Substitutions in a nanobody directed at barrier-to-autointegration factor

The target is barrier-to-autointegration factor from Littorina saxatilis.

Target sequence: MSQSTSQSTTQKHTAFVGAPMTNQPVTAIPGIGKVLGNRLNENGYPDAPAVYGQYLKDGKDPVTFKADMKADCGANSKQQSDCHGAMKEWGDQHFH

Starting nanobody, numbered sequentially along the chain like the target: EVQLVESGGGLVQPGGSLRLSCVGSGRDFSDYSVGWYRQAPGQEPEFLARILTLGSTFYADSVKGRFTISRDLAKSTVYLQMDYLKPEDTAVYYCNARNRRLGESAWGQGTQVTVSS

Predicted complex (target, then binder):
């Protein structure tokens, strides 16, 4: 699946999933640049942990989480997949 | 908890226009981002447009250029102006208010829009 085998591994994805999430801005999340990040901040997501919290509230369901990112910041399908993949992999690496 | 009521739906000819209203009560509506969705029978709900707490807006590609979201905070109302309507726009239209800081999300009961000659 293309999300789990990124078309080219990016430094942003690797850096995000390999680090503690505490105090990371939303723009540290793959797929979330300045425009989407500002929308997330305005829409009640001050930081990356807030986005991860929504992923958990969505039951880690990729369809629900991607729909939330579309509705909350206007993420397109690629941005949704990048963001979801980062949430899933971060959780997989840091929780057992 | 915020309560939402949609209105303004109805029957309209192709090429026509409608303005939907979403009236909020129970909470200060300025603290909520408000979005519009629609659902046609047998289809998944589709996100259309959202207006954020500071007034920024964004739209789904399917309606960009034809639909406009706006608000009147004094009336606790968010509007969806729908122009150049097509039969494919036929659906039940719902508004949704979210305050992610409080963890609150609410939906209206929907208003039917039918585009048909």
């Amino acid at each position: 699946m293309s999300q789990s085998t990124s078309q080219s591994t990016t430094q942003k994805h690797t850096a995000f999933v390999g680090a503690p999430m505490t105090n990371q801005p939303v723009t540290a999340i793959p797929g979330i640049g300045k425009v989407l990040g500002n929308r997330l901040n305005e829409n009640g997501y001050p930081d990356a942990p807030a986005v991860y919290g929504q992923y958990l509230k969505d039951g880690k369901d990729p369809v629900t989480f991607k729909a939330d990112m579309k509705a909350d910041c206007g993420a397109n399908s690629k941005q949704q997949s990048d963001c979801h993949g980062a949430m899933k992999e971060w959780g997989d690496q840091h929780f057992h | 908890e915020v309560q939402l009521v949609e209105s303004g739906g109805g029957l309209v000819q192709p090429g026509g226009s409608l303005r939907l209203s979403c009236v909020g009560s129970g909470r200060d509506f300025s603290d909520y981002s408000v979005g519009w969705y629609r659902q046609a029978p047998g289809q998944e709900p589709e996100f259309l447009a959202r207006i954020l707490t500071l007034g920024s807006t964004f739209y789904a590609d399917s309606v960009k250029g034809r639909f406009t979201i706006s608000r009147d905070l004094a009336k606790s109302t968010v509007y969806l102006q729908m122009d150049y309507l097509k039969p494919e726009d036929t659906a039940v239209y719902y508004c949704n208010a979210r305050n992610r800081r409080l963890g609150e999300s609410a939906w209206g009961q929907g208003t039917q829009v039918t585009v048909s000659s």

All structures and binding outcomes here are computed predictions, and none comes from a laboratory assay.

The first design carries G55L in the binder's CDR2, and its predicted binding is improved over the starting sequence. G55 makes a backbone hydrogen bond to target E42, and leucine keeps that bond without adding a contact. The gain may arise because leucine restricts a backbone that glycine leaves flexible. This design becomes the baseline, the best so far and the one on which the next is built.

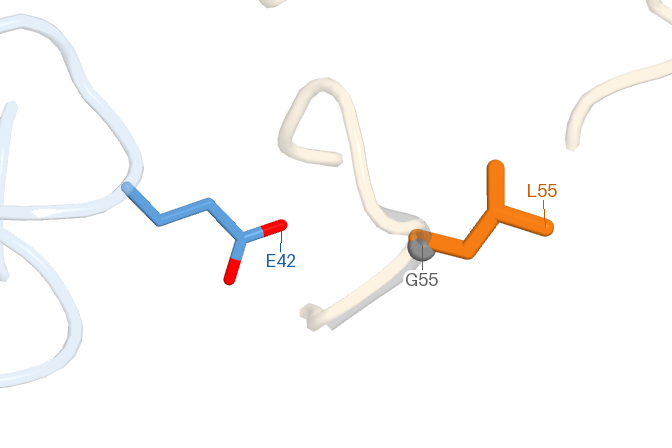
G55L is shown near target E42, with the old side chain in gray, the new one in orange and the target in blue. The close-ups each come from a single predicted structure, whose polar contacts are dashed; the text goes by what most predictions agree on, which may be fewer bonds.

The F58Y variant, also changed in CDR2, is predicted to bind less tightly than the baseline. F58 rests against target R39, A71, D72, C73 and G74. Tyrosine keeps most of this packing and adds hydrogen bonds to target N43 and the backbone of A71, D72 and C73. However, the binder's framework residue F47 loses target A71, and its CDR3 residue R100 loses target G44. The new bonds may not repay the cost of burying a hydroxyl and disturbing these contacts.

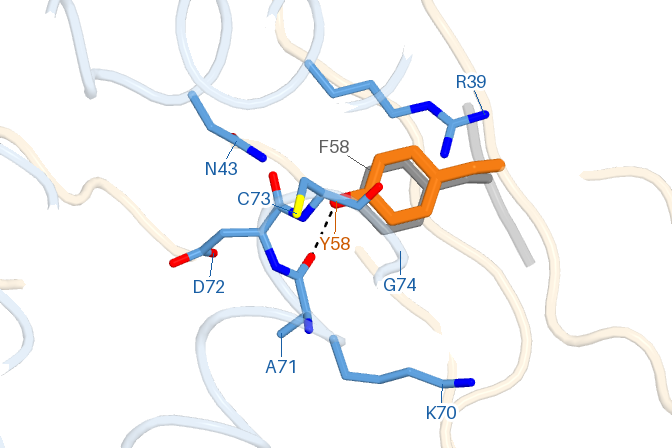
F58Y is shown with target R39, N43 and K70 through G74.

The binder bearing S56T in CDR2 is predicted to engage the target more tightly than the baseline does. Serine and threonine both hydrogen-bond to target E42, and threonine's extra methyl group may help hold the hydroxyl in position. The gain comes even though binder R100 loses its contact with target G44 and its hydrogen bond to Q54. S56T joins G55L in the baseline.

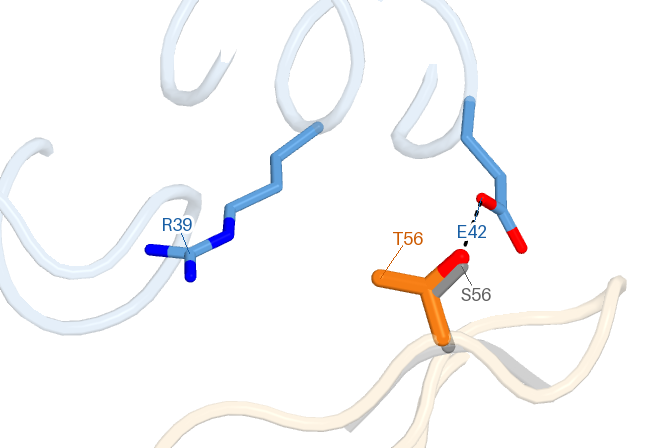
S56T is shown with target R39 and E42.

For the F58I variant, predicted affinity falls relative to the baseline. Isoleucine still reaches target R39 and C73, but gives up the contacts that phenylalanine makes with A71, D72 and G74. Binder R100 regains its hydrogen bond to target Q54, which is not enough to compensate. A short, branched side chain seems unable to cover the surface that a flat ring spans.

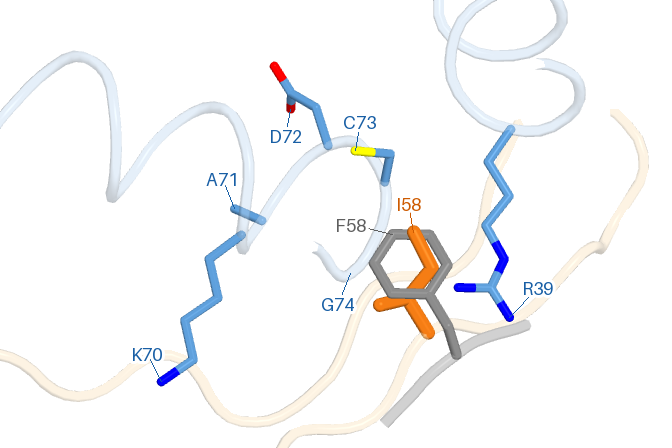
F58I is shown with target R39 and K70 through G74.

Under L55I, predicted affinity goes down. The backbone hydrogen bond from L55 to target E42 disappears, and isoleucine only grazes that residue. The two side chains are equal in size, but isoleucine branches next to the backbone, which may disfavor the loop shape that the bond requires.

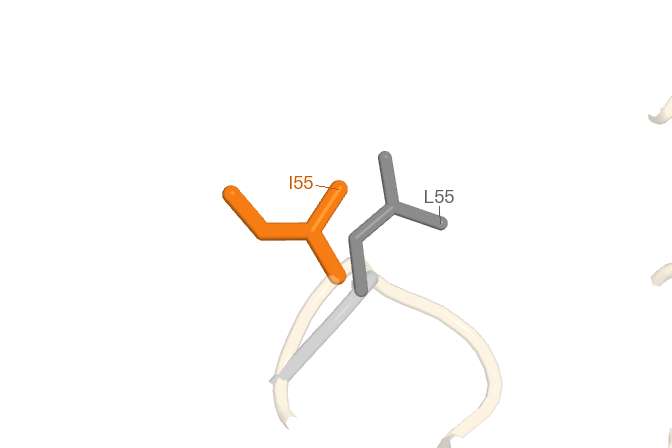
L55I is shown with no target residue near enough to be drawn.

Binding under F58W is predicted to be severely impaired. Tryptophan retains the contacts with target R39, D72, C73 and G74 but loses A71. Binder F47 also loses A71, while binder R50 comes to lie against it. The larger ring probably does not fit without shifting this part of the interface.

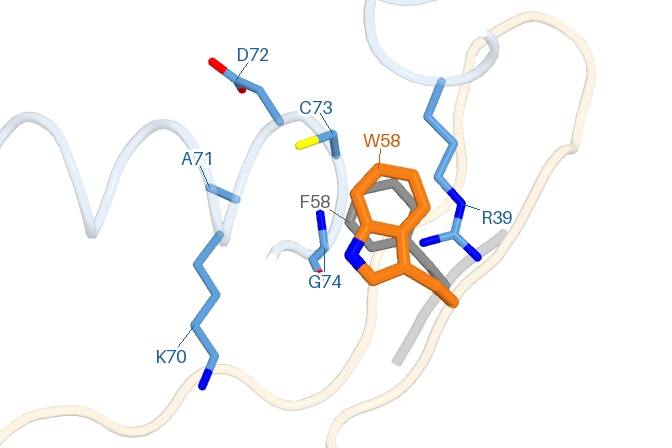
F58W is shown with target R39 and K70 through G74.

The F58Y variant, now built on the baseline containing T56, is again predicted to bind less tightly. Tyrosine lies against target R39, C73 and G74 and hydrogen-bonds to the backbone of A71 and C73, but the contact with D72 is gone. Binder S33 loses its hydrogen bond to target N43, and binder F47 loses target A71, which binder R98 now touches. Binder R100 gives up its salt bridge to target D68 and approaches the similarly charged K57. In both backgrounds, the hydroxyl appears to gain local bonds at the expense of contacts elsewhere.

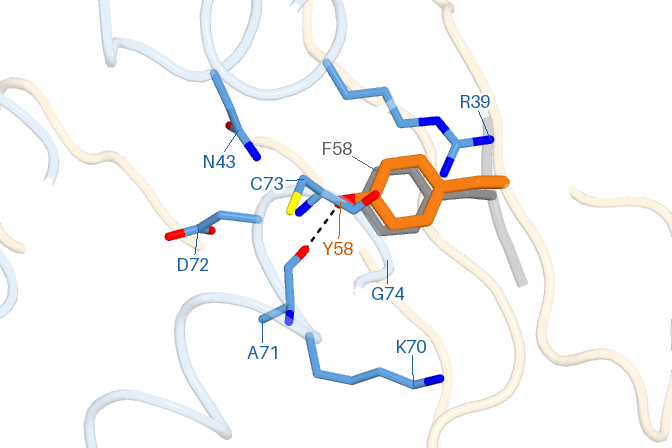
F58Y in the T56 background is shown with target R39, N43 and K70 through G74.

The binder bearing D28N in CDR1 is predicted to engage the target about as tightly as the baseline does. Neither aspartate nor asparagine makes a lasting contact with the target, so removing this charge has little apparent effect. The substitution is not carried forward.

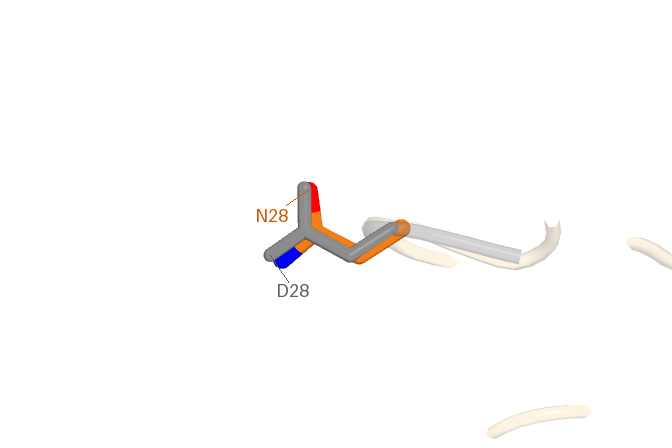
D28N is shown with no target residue close enough to appear.

For the R98L variant, changed in CDR3, predicted affinity drops below the baseline. R98 forms salt bridges with target D68 and D72, whereas leucine only brushes A71 and D72. Binder F47 also loses its contact with target A71. A nonpolar side chain cannot pair with these carboxylates, which probably accounts for the loss.

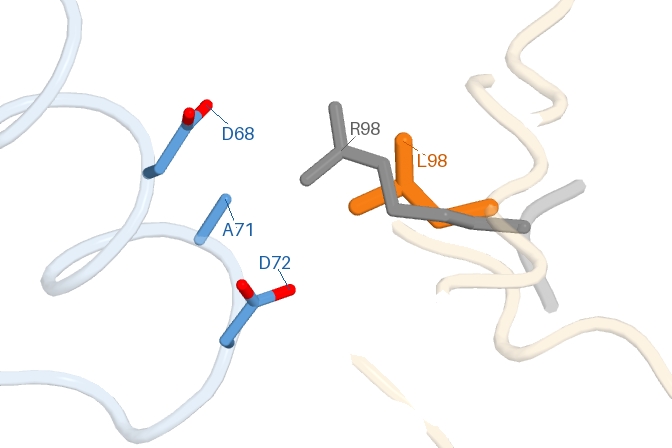
R98L is shown with target D68, A71 and D72.

Under L55P, predicted affinity goes down sharply. The backbone hydrogen bond to target E42 is lost, and proline has no stable contact with the target. Proline lacks an amide hydrogen to donate, and its ring constrains the backbone. Together with L55I, this suggests that position 55 matters chiefly through the way it presents the main chain to E42.

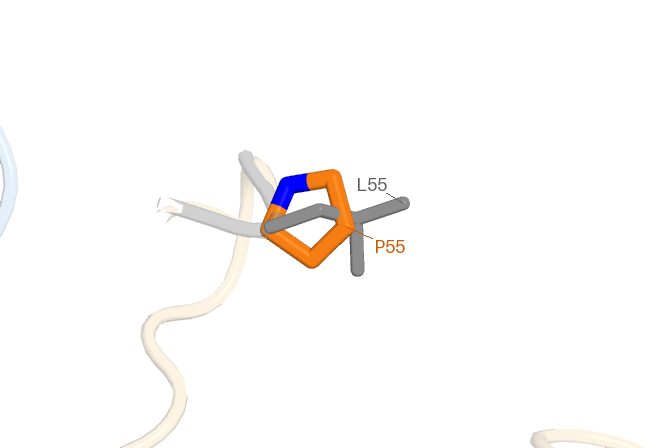
L55P is shown with no target residue within drawing range.

Binding under S33W in CDR1 is predicted to be greatly impaired. The small serine hydrogen-bonds to target N43. With tryptophan, the model cannot place the binder reliably, so no new contacts can be assigned. A likely explanation is that there is too little room here for an indole ring.

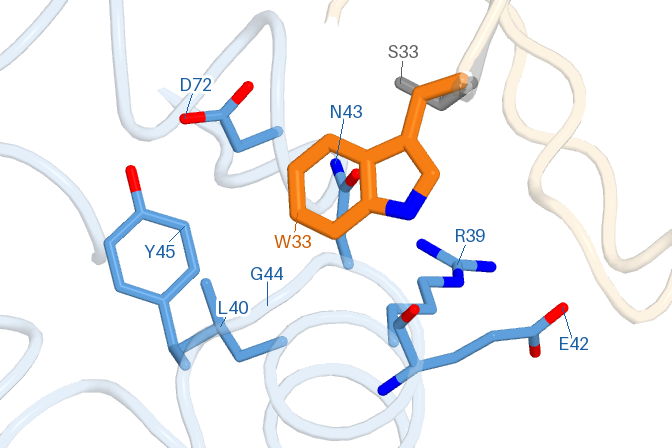
S33W, overlaid on the baseline pose, is shown with target R39, L40, E42 through Y45 and D72.

The R101L variant, changed in CDR3, is predicted to bind less tightly than the baseline. R101 makes only glancing contact with target G44, while leucine settles against it, so the contacts do not explain the decline. Arginine may simply be better suited to a position at the edge of the interface.

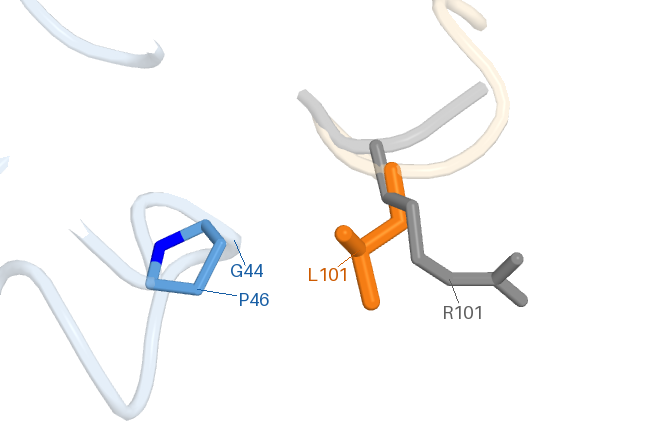
R101L is shown with target G44 and P46.

The binder bearing T56R is predicted to engage the target far less tightly than the baseline does. Threonine's hydrogen bond to target E42 gives way to a salt bridge, and the arginine also lies against target R39. A salt bridge is not automatically an improvement: this one may require a long, flexible side chain to be fixed beside another positive charge. The small hydroxyl residues appear to serve E42 at lower cost.

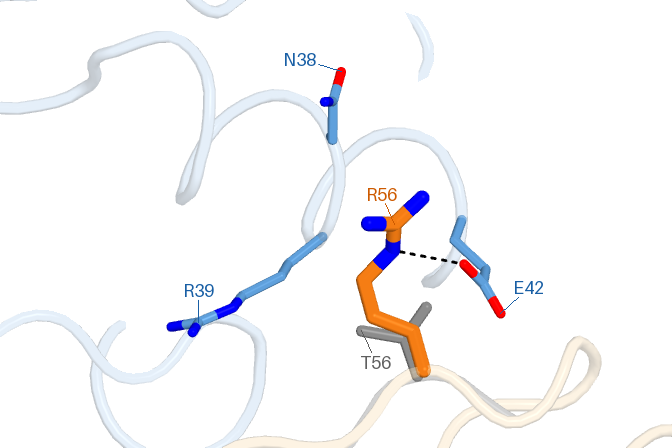
T56R is shown with target N38, R39 and E42.

For the T53Y variant, changed in CDR2, predicted affinity falls steeply. T53 scarcely reaches target E42, whereas tyrosine presses against it. The added contact does not itself account for the loss, but the bulky ring may strain the loop or crowd a carboxylate that neighboring binder residues use for hydrogen bonds.

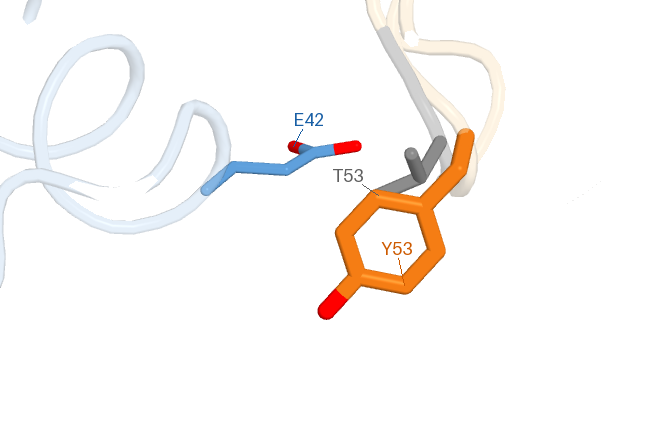
T53Y is shown with target E42.

Under R50K in CDR2, predicted affinity goes down markedly. R50 hydrogen-bonds to the backbone of target A71, while lysine merely rests against that residue. Binder R100 recovers its hydrogen bond to target Q54 without rescuing the design. Because the positive charge is retained, the result points to the reach and bonding geometry of arginine's guanidinium group.

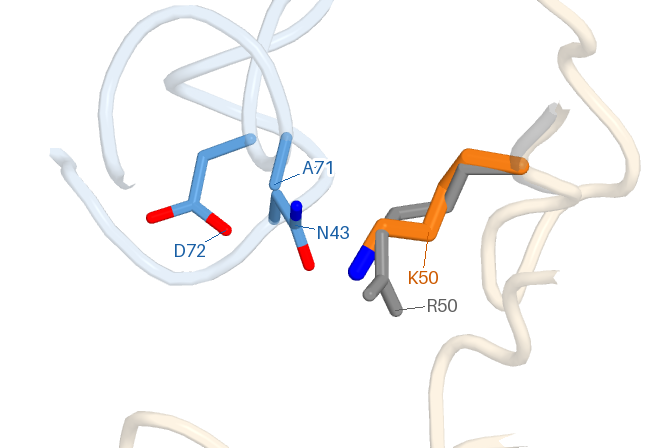
R50K is shown with target N43, A71 and D72.

Binding under F58K is predicted to be heavily impaired. Phenylalanine's packing against target R39 and A71 through G74 gives way to a complex too uncertain for contacts to be read. Lysine removes the ring and would probably place a positive charge in a partly buried site near target R39. Phenylalanine thus fares better than tyrosine, isoleucine, tryptophan or lysine at this position.

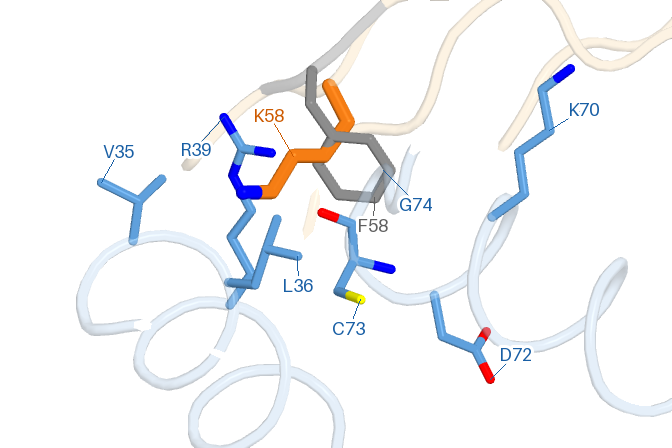
F58K, overlaid on the baseline pose, is shown with target V35, L36, R39, K70 and D72 through G74.

The S105E variant, changed in CDR3, is predicted to bind more tightly than the baseline. Neither serine nor glutamate holds a contact with the target, so the interface offers no direct explanation. The new negative charge may influence the shape or charge balance of this arginine-rich loop. S105E joins G55L and S56T in the baseline.

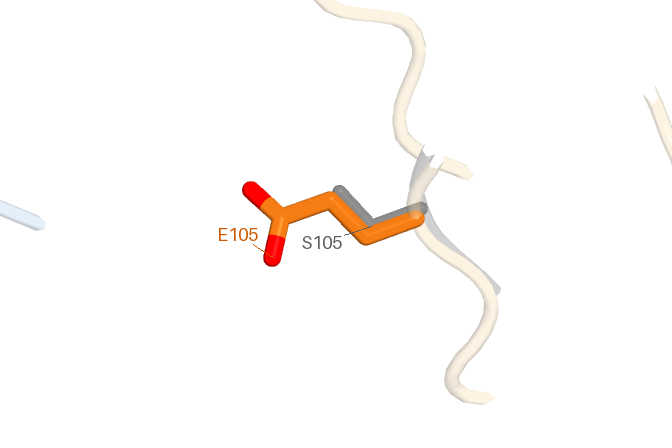
S105E is shown with no target residue near enough to be included.

The binder bearing L54D in CDR2 is predicted to engage the target much less tightly than the baseline does. L54 lies against target E42 and makes a backbone hydrogen bond to it. Aspartate stays in contact but loses the bond and brings a negative charge close to E42. Binder L55 and T56 lose their hydrogen bonds to E42 as well, although binder T53 gains one and binder R100 regains target G44. Repulsion between the carboxylates probably disrupts the loop's hold on E42.

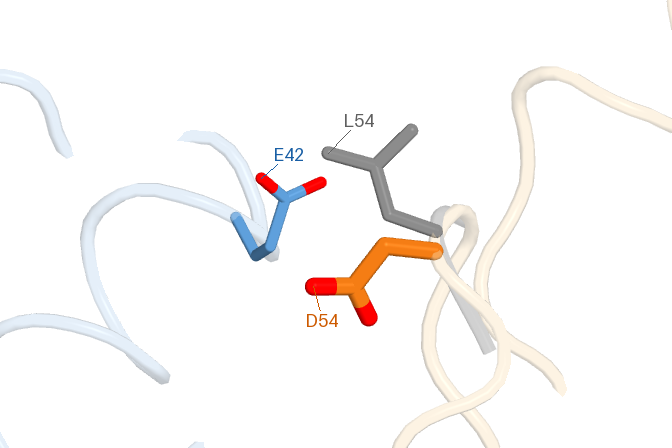
L54D is shown with target E42.

The best design overall is G55L/S56T/S105E. It is predicted to bind far more tightly than the starting nanobody, and its interface is modelled with confidence.

Final sequence: EVQLVESGGGLVQPGGSLRLSCVGSGRDFSDYSVGWYRQAPGQEPEFLARILTLLTTFYADSVKGRFTISRDLAKSTVYLQMDYLKPEDTAVYYCNARNRRLGEEAWGQGTQVTVSS

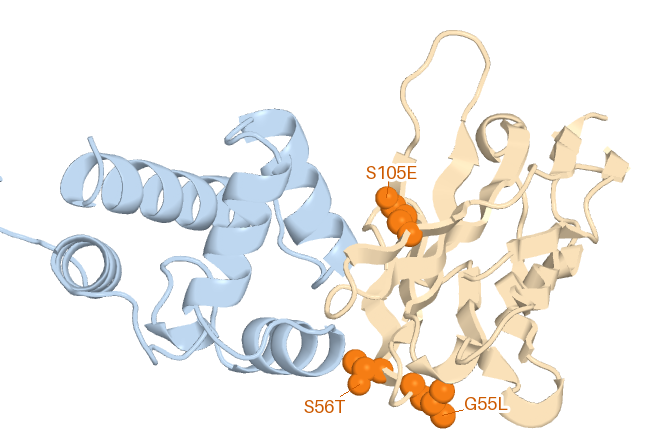
The final complex is shown with the target in pale blue, the binder in pale orange and the G55L/S56T/S105E side chains as orange spheres.

The predictions favor a binder whose CDR2 surrounds target E42 with hydrogen bonds, from the backbone at positions 54 and 55 and from a small hydroxyl residue at 56. Leucine suits 54 and 55, and threonine is preferred at 56. Beside this network, binder L52 covers target R39, E42 and N43, and the small S33 bonds to N43. The target surface formed by R39 and A71 through G74 favors phenylalanine at binder position 58, with binder F47 against K70 and A71 and arginine at 50 reaching the A71 backbone. Target D68 and D72 pair with binder R98 and R100, the latter also contacting Y45 and Q54. F47, L52 and R100 are never varied, so their roles rest on modelled contacts alone. Away from the interface, glutamate at 105 is favored for reasons that remain unclear.

The predictions disfavor bulky rings at binder positions 33 and 53, a negative charge at 54, isoleucine or proline at 55, arginine at 56, lysine at 50, leucine at 98 or 101, and every replacement tried for F58. Against this target, they favor preserving the existing hydrogen bonds, salt bridges and close fit over adding contacts with larger side chains.